Mutating a minibinder against a Neorhizobium DUF982 protein

An N-terminal methionine marked one edge of the site on the target, a DUF982 domain-containing protein from a Neorhizobium species. Beside it lay a helical surface of hydrophobic side chains interspersed with charged and polar ones. Nothing was tested at the bench: the structures and all effects on binding came from computation.

Target sequence: MDNPKVATVKVRLPGEGAYRELTSIVDLADALMKEWPFEGSSPARYRARVKCLDAMNGLCGPEDARTAFIAACREAGIDFVSGWSVCLKRRSEF

Starting binder: DEKKERRRLIKEIAKLFKKKGVKIRLDSLSKEGAKEVFESFYSSVLKAMKKAGLISPSDEKSFYIWFRLEFQLPLRSIEEQ

Predicted structure:
Amino acid sequence: MDNPKVATVKVRLPGEGAYRELTSIVDLADALMKEWPFEGSSPARYRARVKCLDAMNGLCGPEDARTAFIAACREAGIDFVSGWSVCLKRRSEF
Amino acid sequence: DEKKERRRLIKEIAKLFKKKGVKIRLDSLSKEGAKEVFESFYSSVLKAMKKAGLISPSDEKSFYIWFRLEFQLPLRSIEEQ
């Protein structure tokens, strides 16, 4: 169970008033296990969990898990900020 | 070194979890019952690992997350397969 670092992602989970800074695989996985907006089938969330596990086991690079995590955030409509690229889509949805 | 030995033992425990039919019991219970079985199993494993000096307080979050990922995915894999 490794905990490799990833490029920072900031997320604001439901019920939390501030952004969380996520800088490692454990941070990403922990966020995926919190109260996520969807219950039941969430294919991008499930895939992100698989990628985090694979990264902890050394079966893929940690940035693969980060990419899957961001897709999960988009699927759930979770507000996030990633590196140099600001996701403008979240604000247009008001 | 000791970190590598700890990882090896954790992986062996994970294999035993899958082999001993704990997964089958989890799959046959309601969601709430399966959660209770999982948390009880995790608590027993964590207690044994701490008694053996293989898990420190700083490692517990990483170990819990890994344990959740390793064993929770079978509970949801039917939906995603």

The 81-residue binder met the target mainly through its third helix and served as the first reference, the best design so far, from which each mutant was made. Mutations always refer to the binder.

1. W66->Y changed a helix 3 tryptophan that lay against the target's M1 and M56 and hydrogen-bonded to N57. The result was a large predicted gain, and this mutant became the reference. Tyrosine kept those interactions and added packing against L53 and N57, while the binder's R76 formed a salt bridge with the target's D54. The smaller ring probably fitted better while still offering a hydrogen-bonding group.

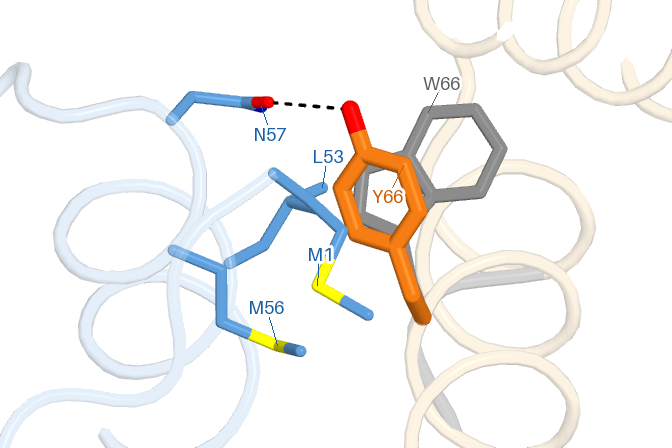
W66->Y beside target M1, L53, M56 and N57, with the old side chain gray, the new one orange and target residues blue. Here and below, any dashes link polar atoms that lie close in one sampled model; some don't hold up in repeat predictions, and the text doesn't count them.

2. S62->A/I65->E/L73->Y/R76->K altered contacts with the target's M1 (S62), D30 and M33 (I65), Y46, R49, V50 and L53 (L73), and V50, L53 and D54 (R76). Predicted binding was much weaker. No reliable arrangement of the complex emerged. A glutamate beside D30 could have been repelled, and tyrosine may have crowded the leucine's niche.

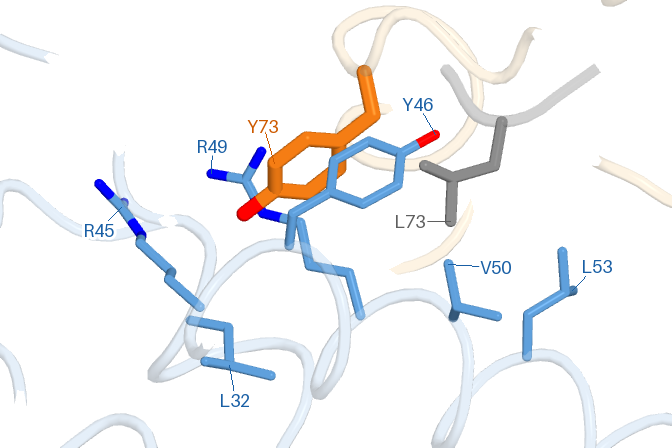
L73->Y, overlaid on the reference pose, with target Y46, R49, V50 and L53.

3. F63->W/E70->A/L73->F replaced the ring against the target's M1, a glutamate that touched L53 and hydrogen-bonded to N57, and the leucine between Y46 and L53. A large predicted loss followed, with the binder's placement uncertain. An aromatic at 73 was again a suspect, though not separable from the other mutations.

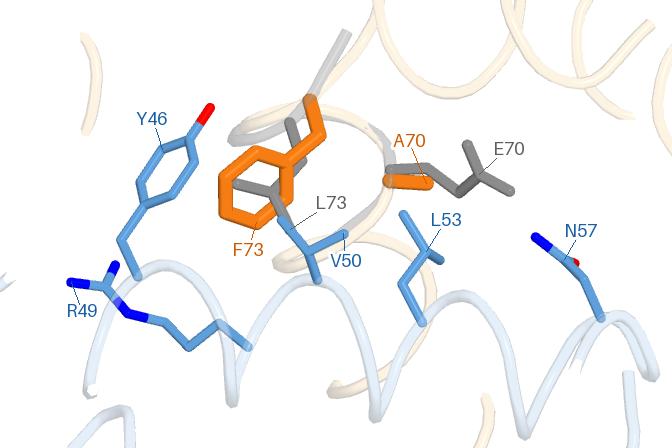
L73->F and E70->A near target Y46, R49, V50, L53 and N57.

4. Y66->F/L69->M/L73->F/R76->H involved the binder's tyrosine bonded to N57, both leucines flanking the target's R49 and L53, and the arginine paired with D54. The combination was predicted to destabilize the complex greatly. It gave no dependable pose. Phenylalanine at 66 lacked the hydroxyl for N57, which may have compounded a poor fit at 73.

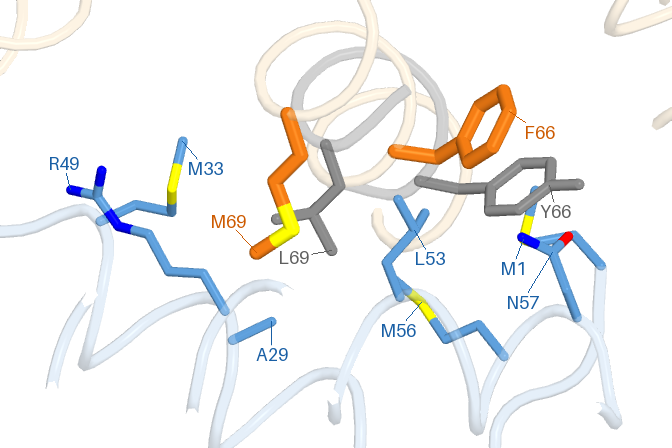
L69->M and Y66->F among target M1, M33, R49, L53, M56 and N57.

5. K61->R/F63->Y/L73->I changed a lysine that touched the target's V26 and paired with D30, the ring on M1, and the leucine against Y46, R49, V50 and L53. Predicted binding was stronger, and all three mutations were carried forward. R61 formed salt bridges with both D27 and D30, while Y63 and I73 kept their predecessors' partners. The binder's L69 picked up A29 and C52, although R76 let go of D54. Arginine's broad charged group plausibly suited the neighbouring aspartates, but its share of the gain was not isolated.

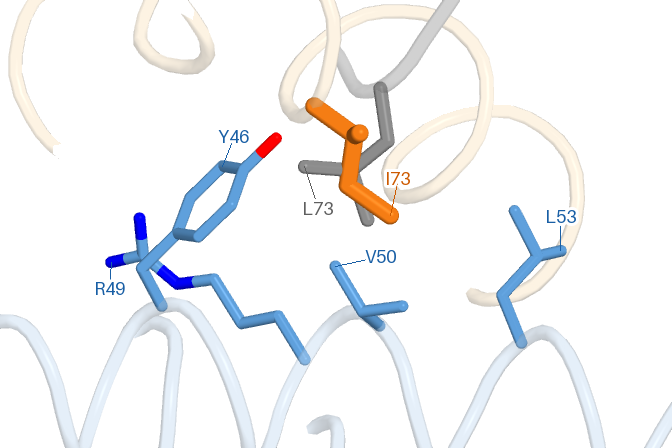
L73->I with target Y46, R49, V50 and L53.

6. L69->W/I73->W/E80->I replaced the leucine nestled among the target's A29, M33, R49, C52 and L53, the isoleucine one turn along, and a glutamate grazing S41, S42 and Y46. The predicted loss was large, and the binder could not be placed with confidence. Two tryptophans were probably too bulky for this closely packed stretch.

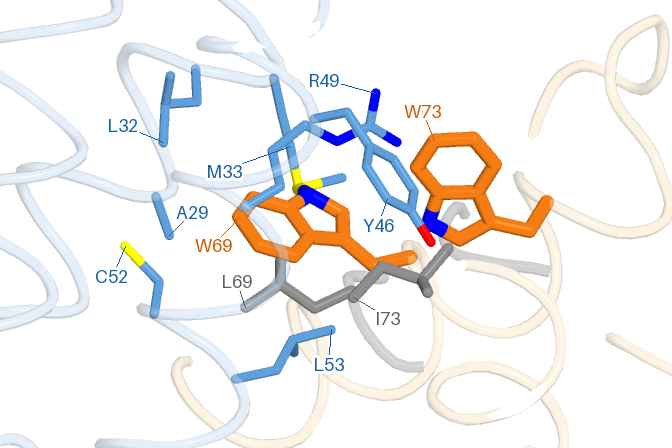
L69->W and I73->W amid target A29, M33, Y46, R49, C52 and L53.

7. R7->D/S62->I/R68->K/R76->L changed a helix 1 arginine without a lasting partner, a serine skimming the target's M1, N3, V26 and M56, and arginines against M33 and Y46, respectively. Together they were predicted to stabilize the complex, making this the new reference. I62 settled against M1, N3 and V26, K68 stayed on M33, and D7 only brushed M1. L76 met the target's R49, which also gained a hydrogen bond from the binder's Q72. Extra hydrophobic burial at 62 and less positive charge near R49 were both plausible contributors.

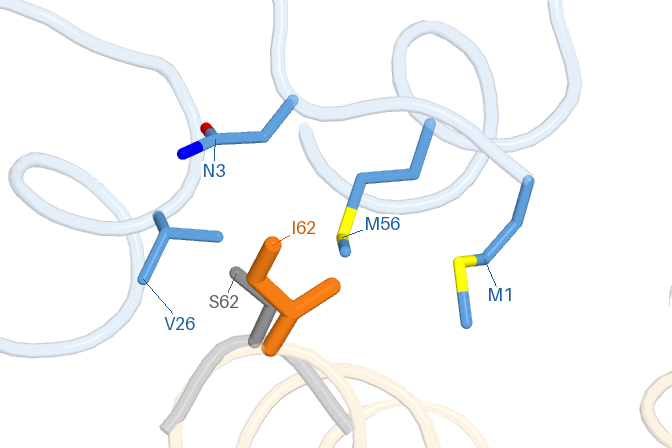
S62->I beside target M1, N3, V26 and M56.

8. I65->T, made alone, replaced an isoleucine resting on the target's V26, D30 and M33. Predicted binding was far weaker. Threonine kept V26 and hydrogen-bonded to D30 but no longer reached M33. The binder's I62 lost M1, and Y66 lost M56 and its bond to N57, although helix 1 made new contacts with M1. The added polar bond evidently did not repay the lost hydrophobic packing.

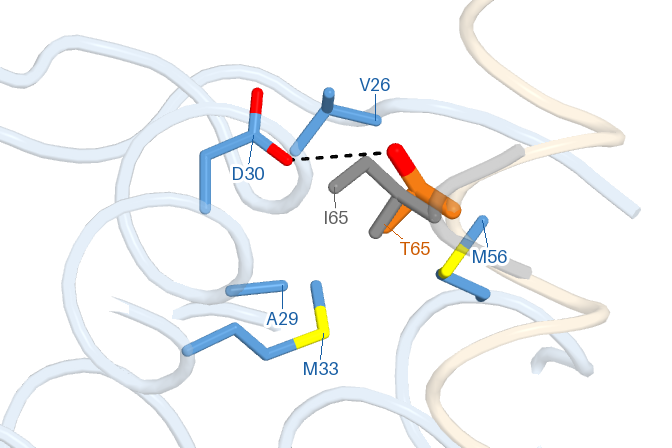
I65->T near target V26, A29, D30, M33 and M56.

9. D7->H/Y66->N/K68->R/Q72->G altered a faint contact with the target's M1, the tyrosine spanning M1, L53, M56 and N57, the lysine on M33, and the glutamine bonded to R49. This brought a large predicted loss and no trustworthy pose. Asparagine probably could not fill the ring's space, and glycine may have loosened the helix.

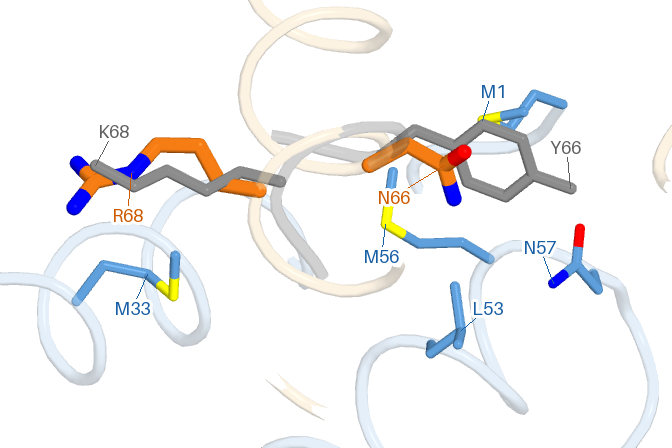
Y66->N and K68->R with target M1, M33, L53, M56 and N57.

10. D7->N/R61->Y/I73->A changed the aspartate near the target's M1, the arginine bridging D27 and D30, and the isoleucine between Y46 and L53. The mutant was predicted to destabilize the complex substantially. N7 had no consistent partner, Y61 touched V26 and hydrogen-bonded to D30 without the salt bridges, and A73 merely grazed L53. Lost charge pairing and an underfilled niche were the likely costs.

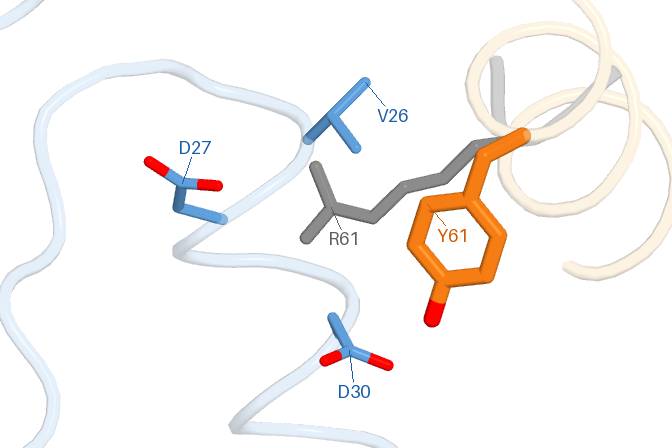
R61->Y beside target V26, D27 and D30.

11. Y42->Q/I65->T/Q72->D/S77->E replaced a helix 2 tyrosine with no regular target contact and the residues touching the target's V26, D30 and M33 (I65), R49 (Q72) and Y46 (S77). Predicted binding fell sharply. T65 again gave up M33, and D72 lost the bond to R49, despite new hydrogen bonds from E77 to Y46 and from the binder's E80 to S41. Given mutant 8, the threonine could have explained much of this.

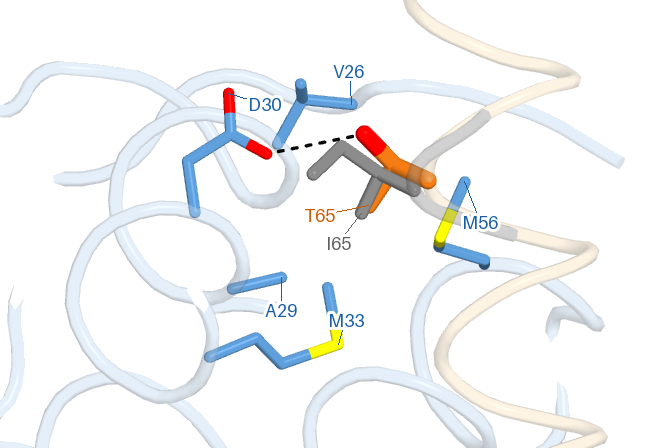
I65->T with target V26, A29, D30, M33 and M56.

12. R61->P/I62->V/Y63->G changed consecutive residues covering the target's V26, D27, D30, N3 and M1. There was a large predicted loss, with the docking left unresolved. Proline and glycine both tend to disrupt helices, and here they also removed the charge facing the aspartates and the ring against M1.

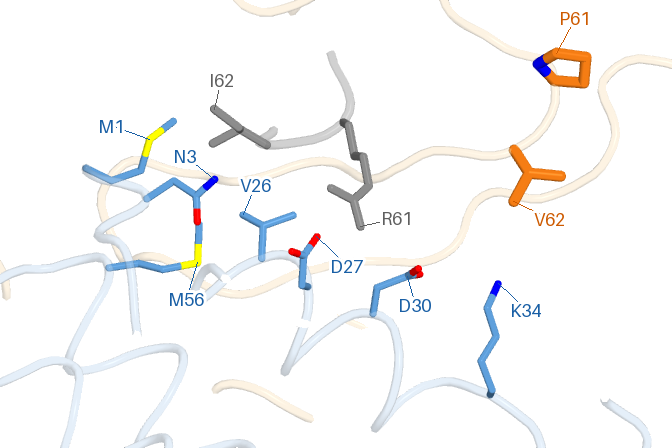
I62->V and R61->P, overlaid on the reference pose, with target M1, N3, V26, D27 and D30.

13. K68->Y/L69->M/E80->P replaced the lysine on the target's M33, the leucine reaching C52, and the glutamate skimming S41, S42, P43 and Y46. Predicted binding was much weaker. Y68 kept M33, M69 retained all the leucine's partners except C52, and P80 made no lasting contact. The binder's Q72 lost its bond to R49, while its K31 paired with the target's E35. These modest shifts did not readily explain so large a loss.

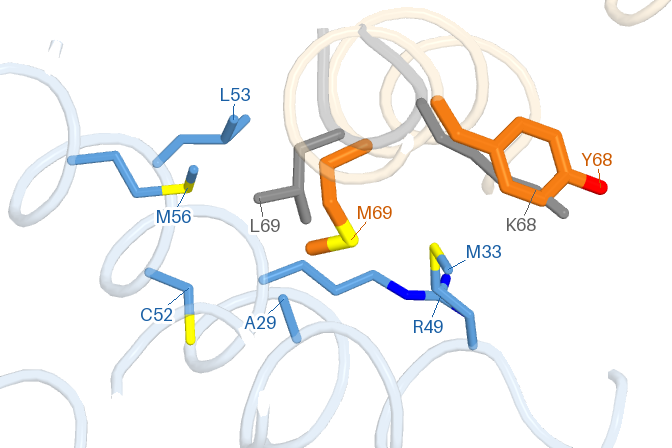
L69->M and K68->Y near target A29, M33, R49, C52 and L53.

14. S77->R lengthened a side chain lying against the target's Y46. Predicted binding was essentially unchanged, and the reference kept its serine. Arginine touched the same tyrosine and found no new partner, suggesting a tolerant position at the rim.

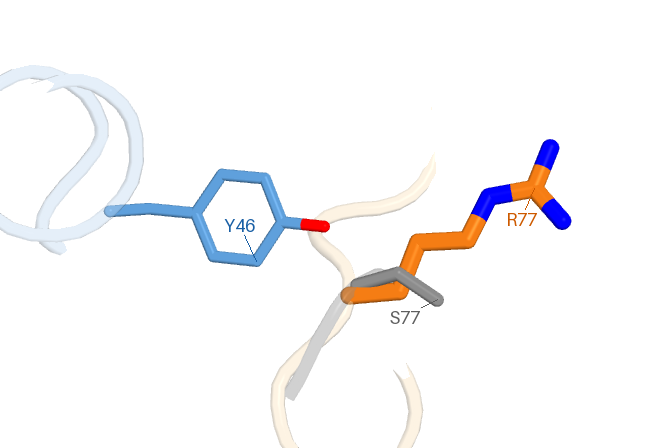
S77->R beside target Y46.

15. R61->I/L76->F/E80->R changed the arginine paired with the target's D27 and D30, the leucine on R49, and the glutamate near S41 and Y46. These were predicted to destabilize the complex severely, and no convincing pose was found. Isoleucine could not form salt bridges, a liability that would fit mutants 10 and 12 as well.

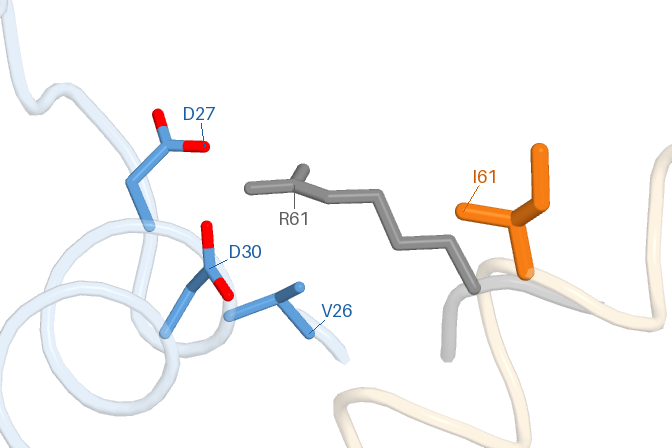
R61->I, overlaid on the reference pose, with target V26, D27 and D30.

16. D7->E/E70->A/Q72->R/E79->K altered residues that brushed the target's M1, lay against L53, bonded to R49 and had no regular partner, respectively. The predicted loss was large. A70 scarcely reached L53, R72 only grazed M33, and neither E7 nor K79 engaged the target. Besides losing the hydrogen bond, the mutant was more positive near R49, which probably hurt.

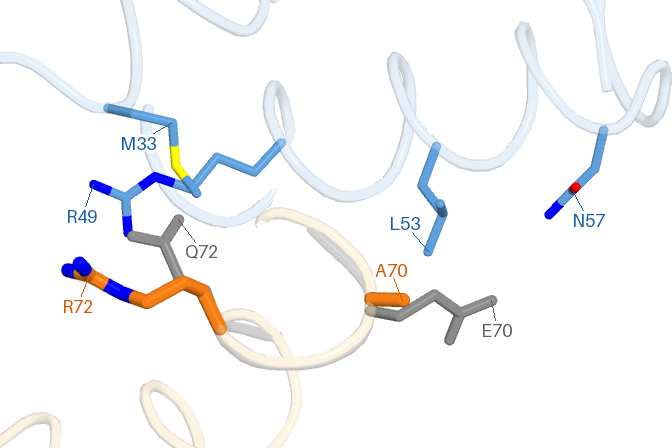
Q72->R and E70->A near target M33, R49, L53 and N57.

Mutant 7 was the best design overall, with a confidently modelled interface and much stronger predicted binding than the start. It combined R7->D/K61->R/S62->I/F63->Y/W66->Y/R68->K/L73->I/R76->L.

Final binder: DEKKERDRLIKEIAKLFKKKGVKIRLDSLSKEGAKEVFESFYSSVLKAMKKAGLISPSDERIYYIYFKLEFQIPLLSIEEQ

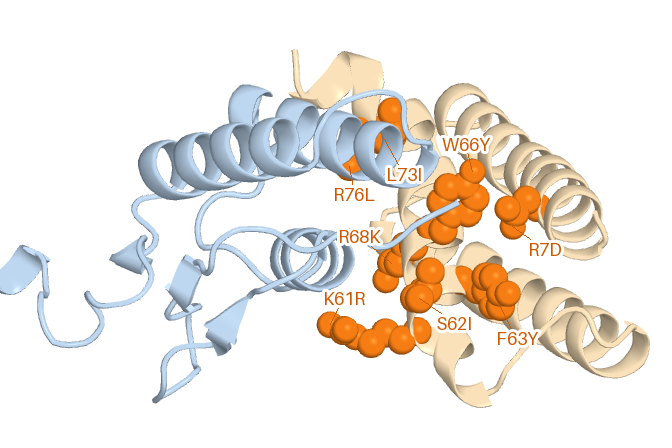
The final complex, with the target pale blue, the binder pale orange and the side chains that differ from the start as orange spheres.

For this target, the predictions favored a helix with an aliphatic face: isoleucine at 65 against V26 and M33, leucine at 69 between M33 and L53, and isoleucine or leucine at 73 between Y46 and L53. Tyrosine at 66 supplied a ring for M1, L53 and M56 and a hydrogen bond for N57. Around this core, the best design placed arginine at 61 against D27 and D30, isoleucine at 62 and tyrosine at 63 against M1, and neutral residues at 72 and 76 beside R49.

The predictions disfavored threonine at 65, aromatics or alanine at 73, loss of the positive charge at 61, charged residues at 72, and proline or glycine in the contact helix. Only the preferences at 65 and 66, and the tolerance at 77, rested on single mutations; the rest were inferred from combinations.